Biochemist: The target is a ferrous iron transporter FeoA-like domain-containing protein: MTQVLSPHRLSSARAGEQVEICAIQTSAQERRRLLGLGLRPGCLAQICQGPNAQGAVLQIGSVRIALGRPWLESIAVRRFGGPTLKAGNRQDD

The starting design is a 90-residue minibinder: SNLKKKIVEYLLFNKKGKVNLTPKVISDIKKLLKGEGPSSKLLKKDLIKSFEIIKDGGTIHILIRVEEGKENEKRVWNLFQEIMKILKEQ

In silico complex, binder last:
């Protein structure tokens, strides 16, 4: 069973969205560099700021990573959850 | 954990491909991180608790440590955007 839907680019994610990193579609050297920053397939990332023409800030675990826009266009993601509904709720809203 | 003031690490990873990382560009980024110079008008000089700049093959990694908080998240976002402007001018 493949889990891969038509992957989106990280540049197409929305602020507040949580995504799963699917692939880093760069040269091997560039991919190694991003892996060293903690960006690896299978990890979950929260979009904290952006994306915009400058880039975005992601949260992965307890670390925040700001990426310039060209990197966002080379990273495939899939949506982890739907839009955050403010139905709610709770204290963490 | 998120209920206490703590230090959040940001890893600012700016650009794909080569940039011209002259001593002036590095100096301008350092001034911005220290809260000095005209480009830092909106940053309090104590926003960045510590930083490290790593140059690697025509890219730049900036590790910063910032006290956790929503206001500081906005300030880091503004800081990142200013760094990207400095790098684009190369």
């Amino acid at each position: 069973m493949t889990q891969v839907l038509s992957p989106h680019r990280l540049s197409s994610a929305r602020a507040g969205e949580q995504v799963e990193i699917c692939a880093i579609q760069t040269s091997a050297q560039e991919r190694r560099r991003l892996l060293g920053l903690g960006l690896r397939p299978g990890c979950l990332a929260q979009i904290c700021q952006g994306p915009n023409a400058q880039g975005a800030v992601l949260q992965i675990g307890s670390v925040r990573i700001a990426l310039g826009r060209p990197w966002l266009e080379s990273i495939a993601v899939r949506r982890f959850g739907g839009p955050t509904l403010k139905a709610g709720n709770r204290q963490d809203d | 954990s998120n209920l206490k003031k703590k230090i959040v690490e940001y890893l600012l990873f700016n650009k794909k491909g080569k940039v011209n990382l002259t001593p002036k560009v590095i100096s301008d980024i350092k001034k911005l991180l220290k809260g000095e110079g005209p480009s830092s008008k909106l940053l309090k000089k104590d926003l960045i608790k510590s930083f490290e700049i790593i140059k690697d093959g025509g890219t730049i990694h900036i590790l910063i440590r910032v006290e956790e908080g929503k206001e500081n998240e906005k300030r880091v976002w503004n800081l990142f955007q200013e760094i990207m402007k400095i790098l684009k001018e190369q």

How does it sit on the target?

Structural biologist: Every structure and binding outcome here is computed, and none is measured. The binder's first strand pairs with the target, its E9, L11 and F13 making backbone hydrogen bonds to target R64, A66 and G68. Binder F13 also nestles among target L34, L37, L67 and W71. From the binder's second helix, W77 covers the surface around target V57, and E73 forms a salt bridge with target R64.

Biochemist: What happens to affinity when E9R and L11H enter the binder together?

Structural biologist: Predicted affinity rises, making this variant the incumbent, the best design so far. Both strand positions keep their backbone bonds, and H11 rests on target L37 as leucine does. Binder F13 gains contact with target I65, but neither mutation can take sole credit.

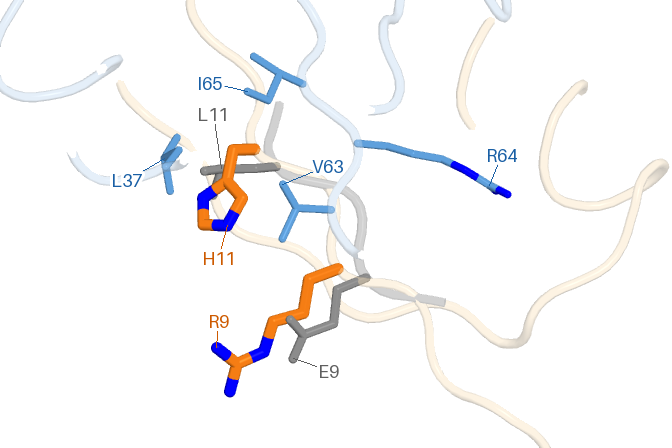
E9R and L11H near target L37, V63, R64 and I65, with old side chains gray, new ones orange and target residues blue. Here and below, any dashes link polar atoms that lie close in one sampled model; some don't hold up in repeat predictions, and the text doesn't count them.

Biochemist: Is D56N likely to reinforce the interaction?

Structural biologist: No, it is predicted to undermine it severely. D56, on the binder's second strand, forms a salt bridge with target R33, whereas the variant cannot be placed reliably. Asparagine is similar in size but neutral, so the lost charge may be responsible.

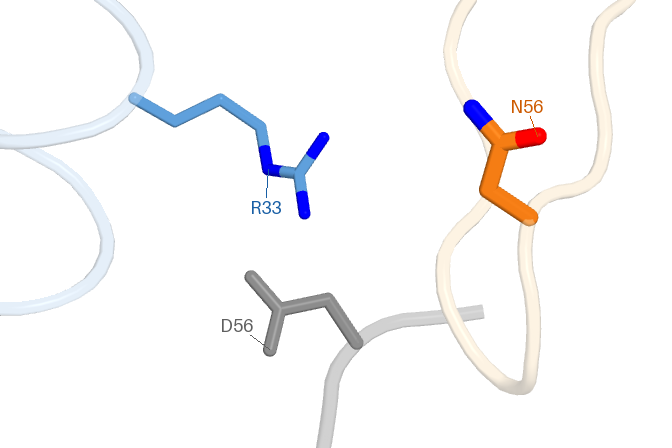
D56N beside target R33, with the variant overlaid on the incumbent's pose.

Biochemist: If the incumbent acquires F13N, which way does binding move?

Structural biologist: Probably nowhere; the prediction stays flat. Asparagine gives up most of the ring's hydrophobic packing, though it still touches target W71 and hydrogen-bonds to the backbone of target A66. The contacts don't explain why that costs so little.

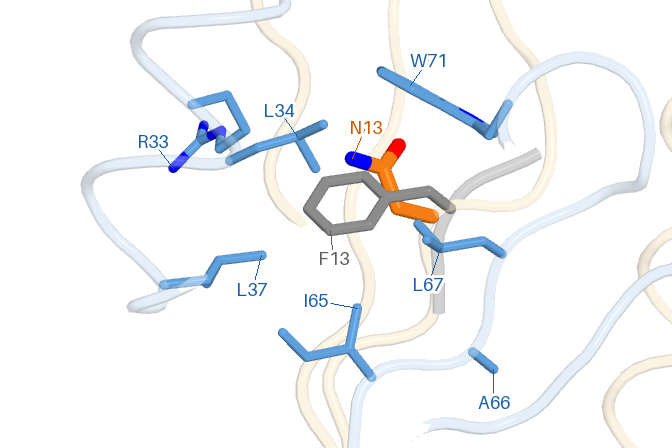
F13N among target L34, L37, A66, L67 and W71.

Biochemist: Evaluate Y10H with H11L: better, worse or equivalent?

Structural biologist: A worse binder, as modelled. Binder Y10 lies against target V57 and R64 and hydrogen-bonds to the latter. Both replacements only graze the target, and backbone bonds from binder positions 9 and 11 disappear. The strand pairing seems to loosen, though either mutation could be the cause.

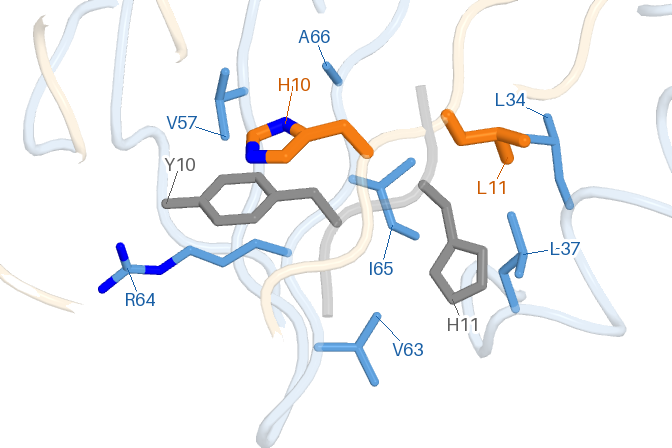
Y10H and H11L near target L37, V57, R64 and A66.

Biochemist: Could you say whether K16M is favourable for binding?

Structural biologist: Yes, it is predicted to be favourable, and it joins the incumbent. This loop residue keeps its contacts with target P70 and W71 while trading target S74 for T26. A flexible, uncharged side chain plausibly suits those proline and tryptophan rings.

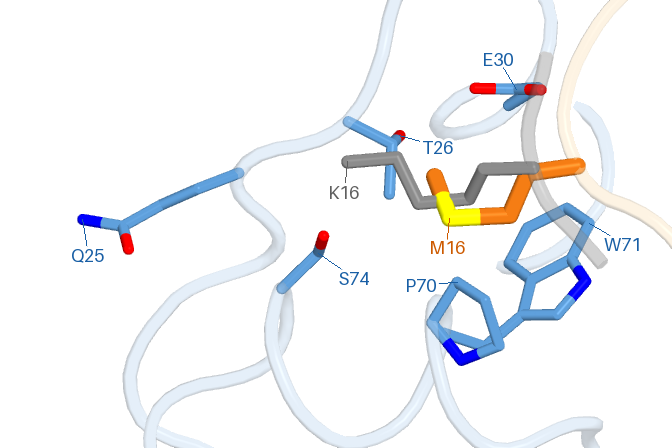
K16M beside target T26, P70, W71 and S74.

Biochemist: My colleague thinks F13V binds more poorly than the incumbent. Is that true?

Structural biologist: Yes, the prediction agrees. Valine preserves the backbone bonds to target A66 and G68 but no longer reaches target L34, L37, I65 or L67. Binder M16 also loses its packing. Since asparagine is tolerated in the earlier background, losing the ring is unlikely to be the whole explanation.

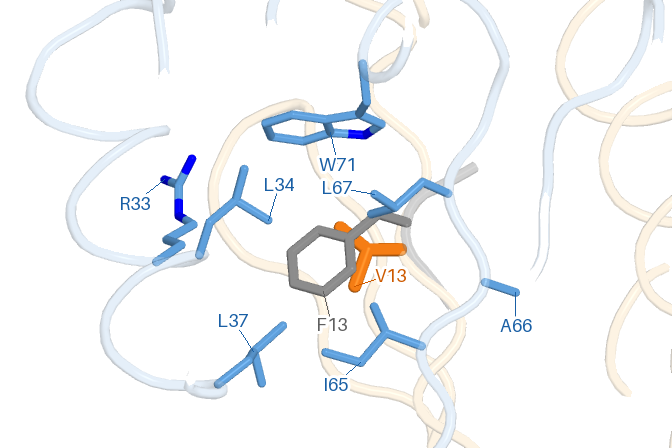
F13V among target L34, L37, I65, L67 and W71.

Biochemist: What does W77Y do to affinity?

Structural biologist: Computed affinity holds steady, so the incumbent stays. Like tryptophan, tyrosine covers target Q49, G55 and V57. It loses target A56 but adds hydrogen bonds to target N52 and the G55 backbone, which may compensate for the smaller ring.

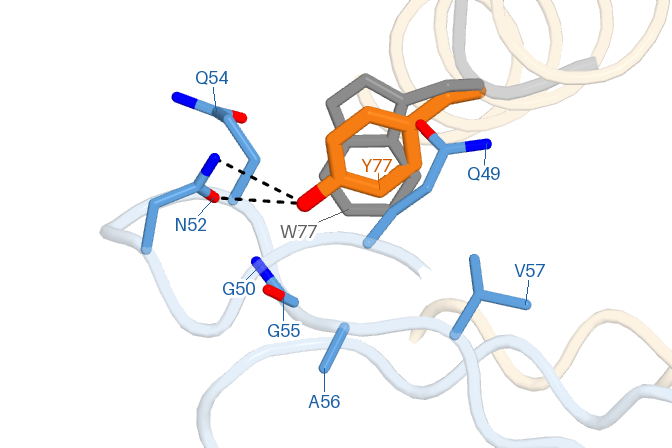
W77Y against target Q49, N52, G55 and V57.

Biochemist: Is W77R likely to strengthen the interaction?

Structural biologist: No, the expected binding is far weaker, and no dependable pose emerges. Arginine is long, flexible and charged, probably a poor substitute for an aromatic face lying across target G55, A56 and V57.

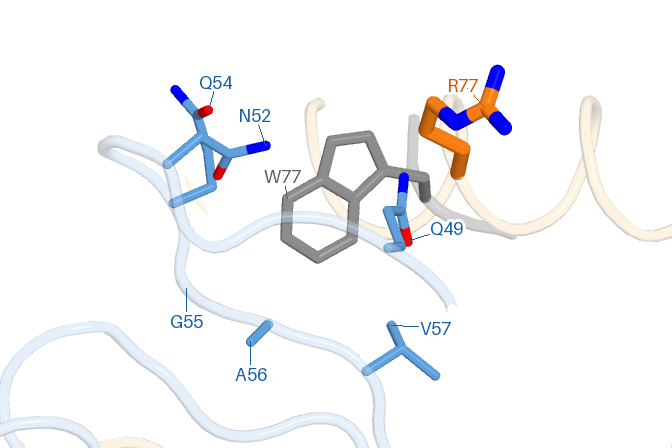
W77R with target Q49, G55, A56 and V57.

Biochemist: Suppose the incumbent takes R9E. Where does binding go?

Structural biologist: It stays about level in the prediction, and R9 is retained. Glutamate loses arginine's hydrogen bond to target S62 and its contact with target V63. The backbone bond to target R64 survives, which may suffice in this background.

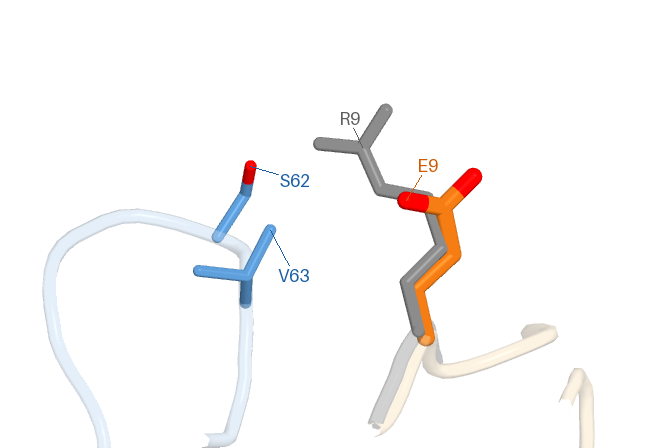
R9E beside target S62 and V63.

Biochemist: Does M84K make a better, worse or equivalent binder?

Structural biologist: A better one, by prediction, and it becomes the incumbent. M84, on the second helix, has no consistent target contact at this stage, and lysine only brushes target A53 and Q54. A polar residue may suit the edge of the interface, but these contacts hardly explain the gain.

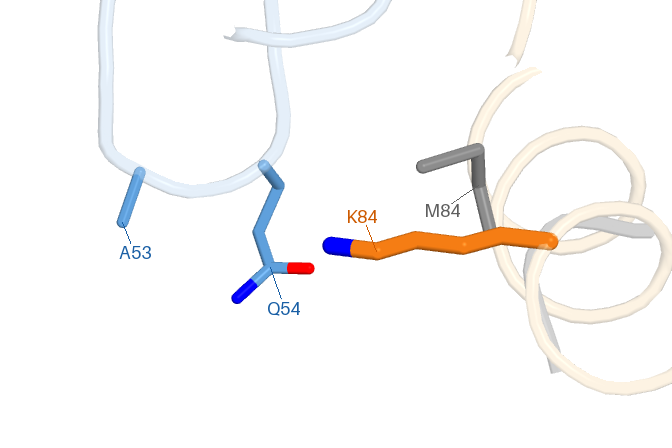
M84K near target A53 and Q54.

Biochemist: With binder K84 in place, is R9E favourable?

Structural biologist: No, here it is computed to be unfavourable. Glutamate keeps both the contact with target V63 and the backbone bond to target R64. Farther away, binder M16 loses target T26 and P70, while binder K15 pairs with target E30. That loop shift may matter, since the local contacts offer no explanation.

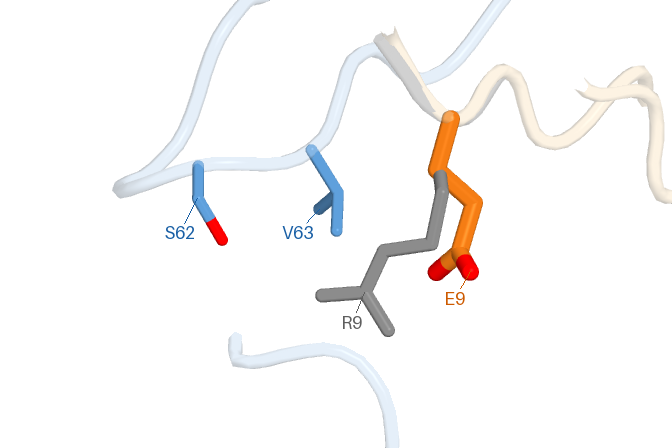
R9E in the K84 background, near target S62 and V63.

Biochemist: My colleague expects R9H to bind more poorly than the incumbent. Do you agree?

Structural biologist: Yes, modelled binding is weaker. Histidine retains the backbone bond to target R64 but loses target V63. Binder F13 drops its bond to target G68, and binder M16 again leaves target T26 and P70, suggesting effects that spread along the strand.

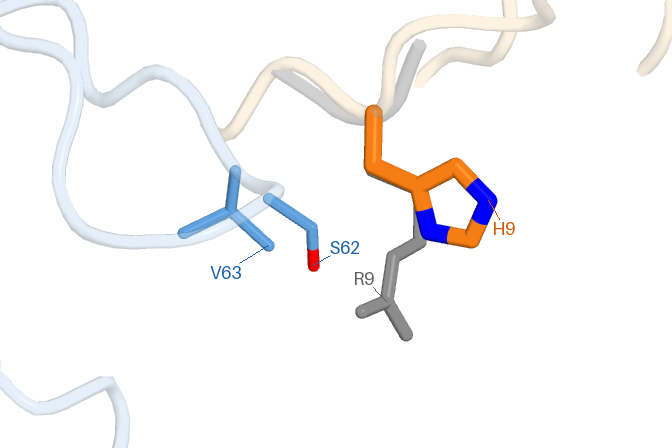
R9H beside target S62 and V63.

Biochemist: What happens to affinity with R9E and M16K together?

Structural biologist: Predicted affinity holds steady, and the incumbent stands. Binder E9 loses target V63, while binder K16 still lies on target T26, P70 and W71 and adds a salt bridge to target E30. Because R9E alone fares worse, lysine appears to compensate, so methionine's advantage seems to depend on context.

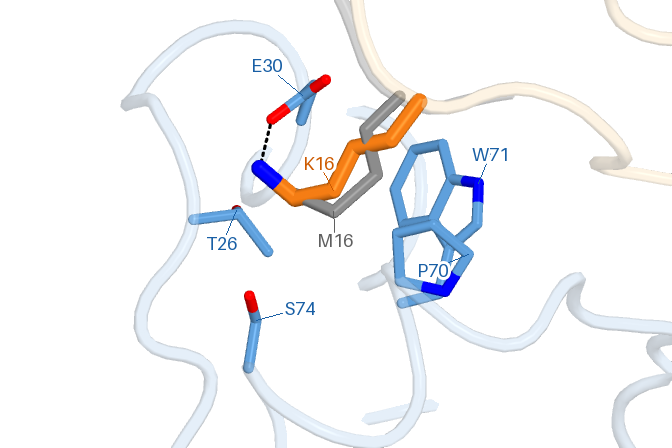
M16K among target T26, E30, P70 and W71.

Biochemist: Would W77L reinforce the interaction?

Structural biologist: No, it is expected to weaken it. Leucine still reaches target Q49, G55, A56 and V57 but loses Q54, and binder I54 and T59 lose their hydrogen bonds to target R33. Given that tyrosine is tolerated, this patch seems to prefer a flat aromatic ring.

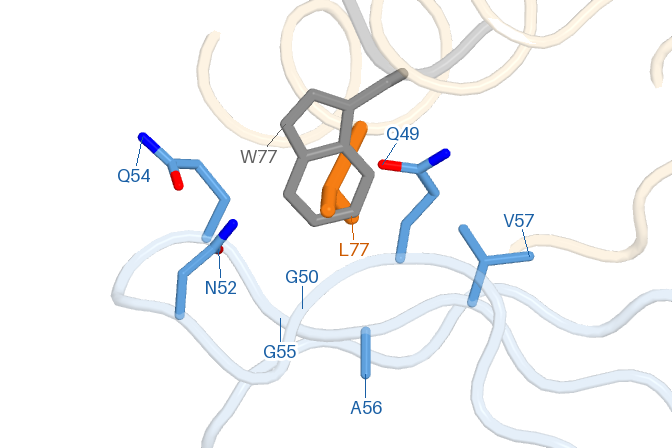
W77L against target Q49, Q54, G55, A56 and V57.

Biochemist: If the incumbent acquires Y10H and F80W, which direction does binding take?

Structural biologist: Sharply downward, the prediction says. In the incumbent, Y10 contacts target V57 and R64, and helix residue F80 covers target A66, L67 and G68. The variant has no trustworthy placement. Losing tyrosine's contacts or crowding in a larger ring could each contribute.

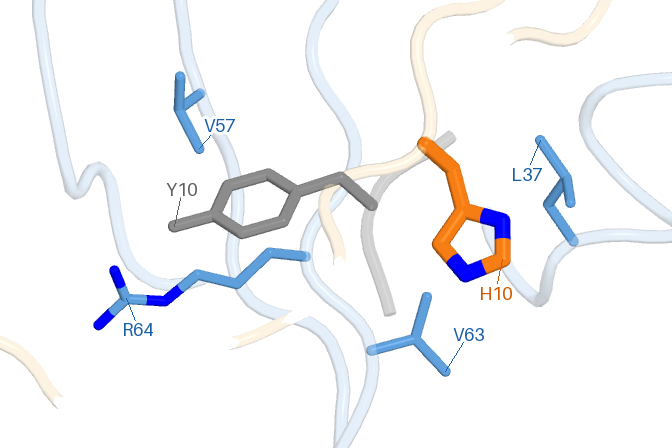
Y10H near target L37, V57, V63 and R64.

Biochemist: How do you rate Y10W with H11D: better, worse or equivalent?

Structural biologist: A far worse binder, as computed. Tryptophan keeps tyrosine's packing but lacks its hydrogen bond to target R64. Aspartate preserves the strand pairing yet puts a negative charge against hydrophobic target L37, and binder F13 loses target L37 and I65. The two mutations' effects can't be separated.

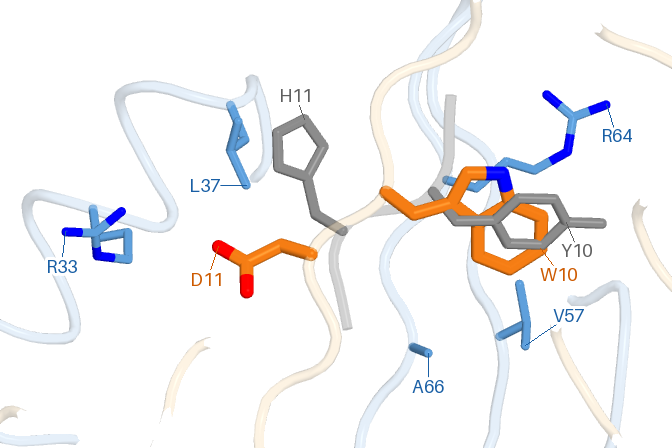
Y10W and H11D near target L37, V57, R64 and A66.

Biochemist: Is D56G a favourable mutation?

Structural biologist: No, it is predicted to be unfavourable. Binder D56 now hydrogen-bonds to target Q29, whereas glycine makes only a backbone bond to target R33. Removing the carboxylate may be the cost, as with asparagine, and glycine may also loosen the strand.

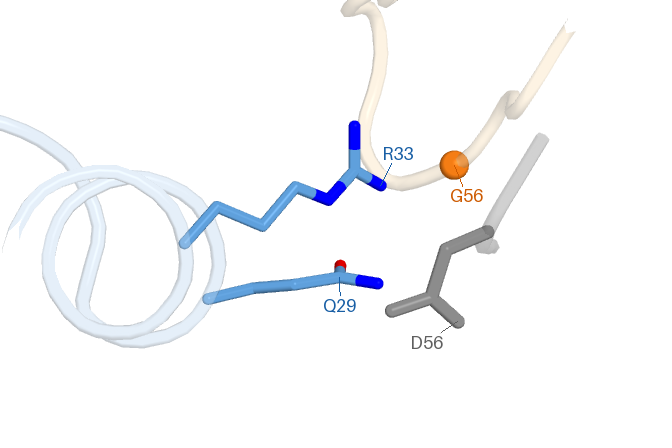
D56G beside target Q29 and R33.

Biochemist: Is it true, as my colleague suspects, that L12Y weakens binding?

Structural biologist: Yes, greatly, according to the prediction. Binder L12 only skims target A66. Tyrosine packs against it, but neighbouring binder F13 loses target L67 and its backbone bond to target G68. The extra bulk may disturb how the strand sits.

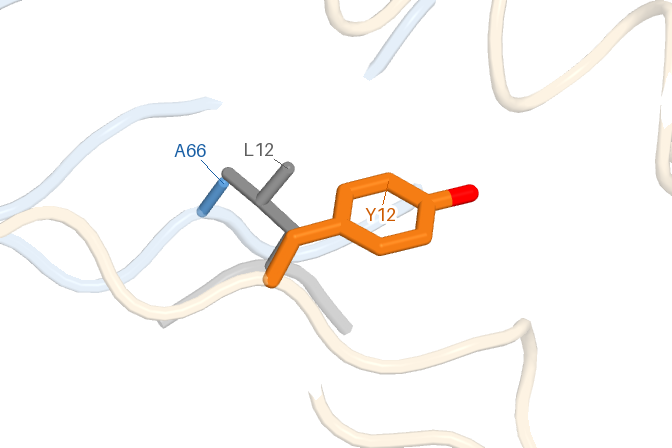
L12Y beside target A66.

Biochemist: How does affinity respond to M16W?

Structural biologist: Modelled affinity falls steeply. Methionine fits against target T26, P70, W71 and S74, while tryptophan finds no lasting contact, and binder G17 loses its bond to target E30. The rigid ring probably fits poorly where slender methionine or lysine can settle.

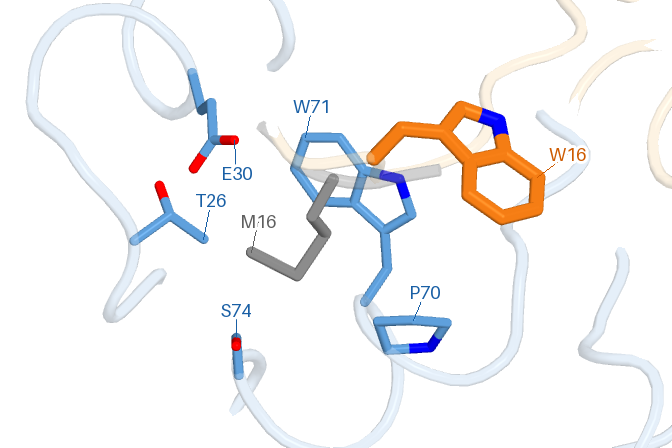
M16W with target T26, E30, P70, W71 and S74.

Biochemist: Which design comes out best overall?

Structural biologist: The one carrying E9R, L11H, K16M and M84K. It has a confidently modelled interface and is predicted to bind far better than the start: SNLKKKIVRYHLFNKMGKVNLTPKVISDIKKLLKGEGPSSKLLKKDLIKSFEIIKDGGTIHILIRVEEGKENEKRVWNLFQEIKKILKEQ

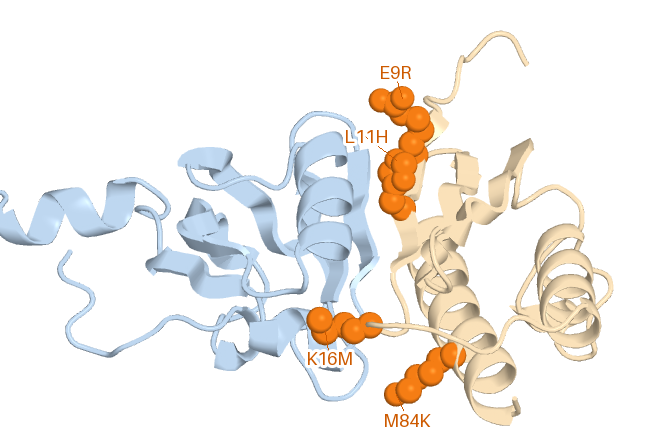
The whole final complex, with the target pale blue, the binder pale orange and side chains that differ from the start as orange spheres.

Biochemist: So what does this target want from a binder?

Structural biologist: The predictions favour a strand paired with the backbone of target R64, A66 and G68. Along that binder strand they favour arginine at 9, tyrosine at 10 and histidine at 11, although the evidence for 10 and 11 comes only from paired mutations. Leucine suits 12, and phenylalanine at 13 fills a hydrophobic patch, though asparagine matches it in one background.

Around the strand, they favour a slender, flexible side chain at binder position 16, aspartate at 56 near target Q29 and R33, an aromatic ring at 77 and lysine at the peripheral position 84. Binder E73 and F80 also contact the target, but no variant isolates their contributions.

The predictions argue most strongly against tyrosine at binder position 12, tryptophan at 16, asparagine at 56 and arginine at 77, and against pairing Y10W with H11D or Y10H with F80W. Valine at 13, glycine at 56, leucine at 77 and histidine at 9 also lower predicted binding, while the cost of glutamate at 9 depends on the rest of the binder.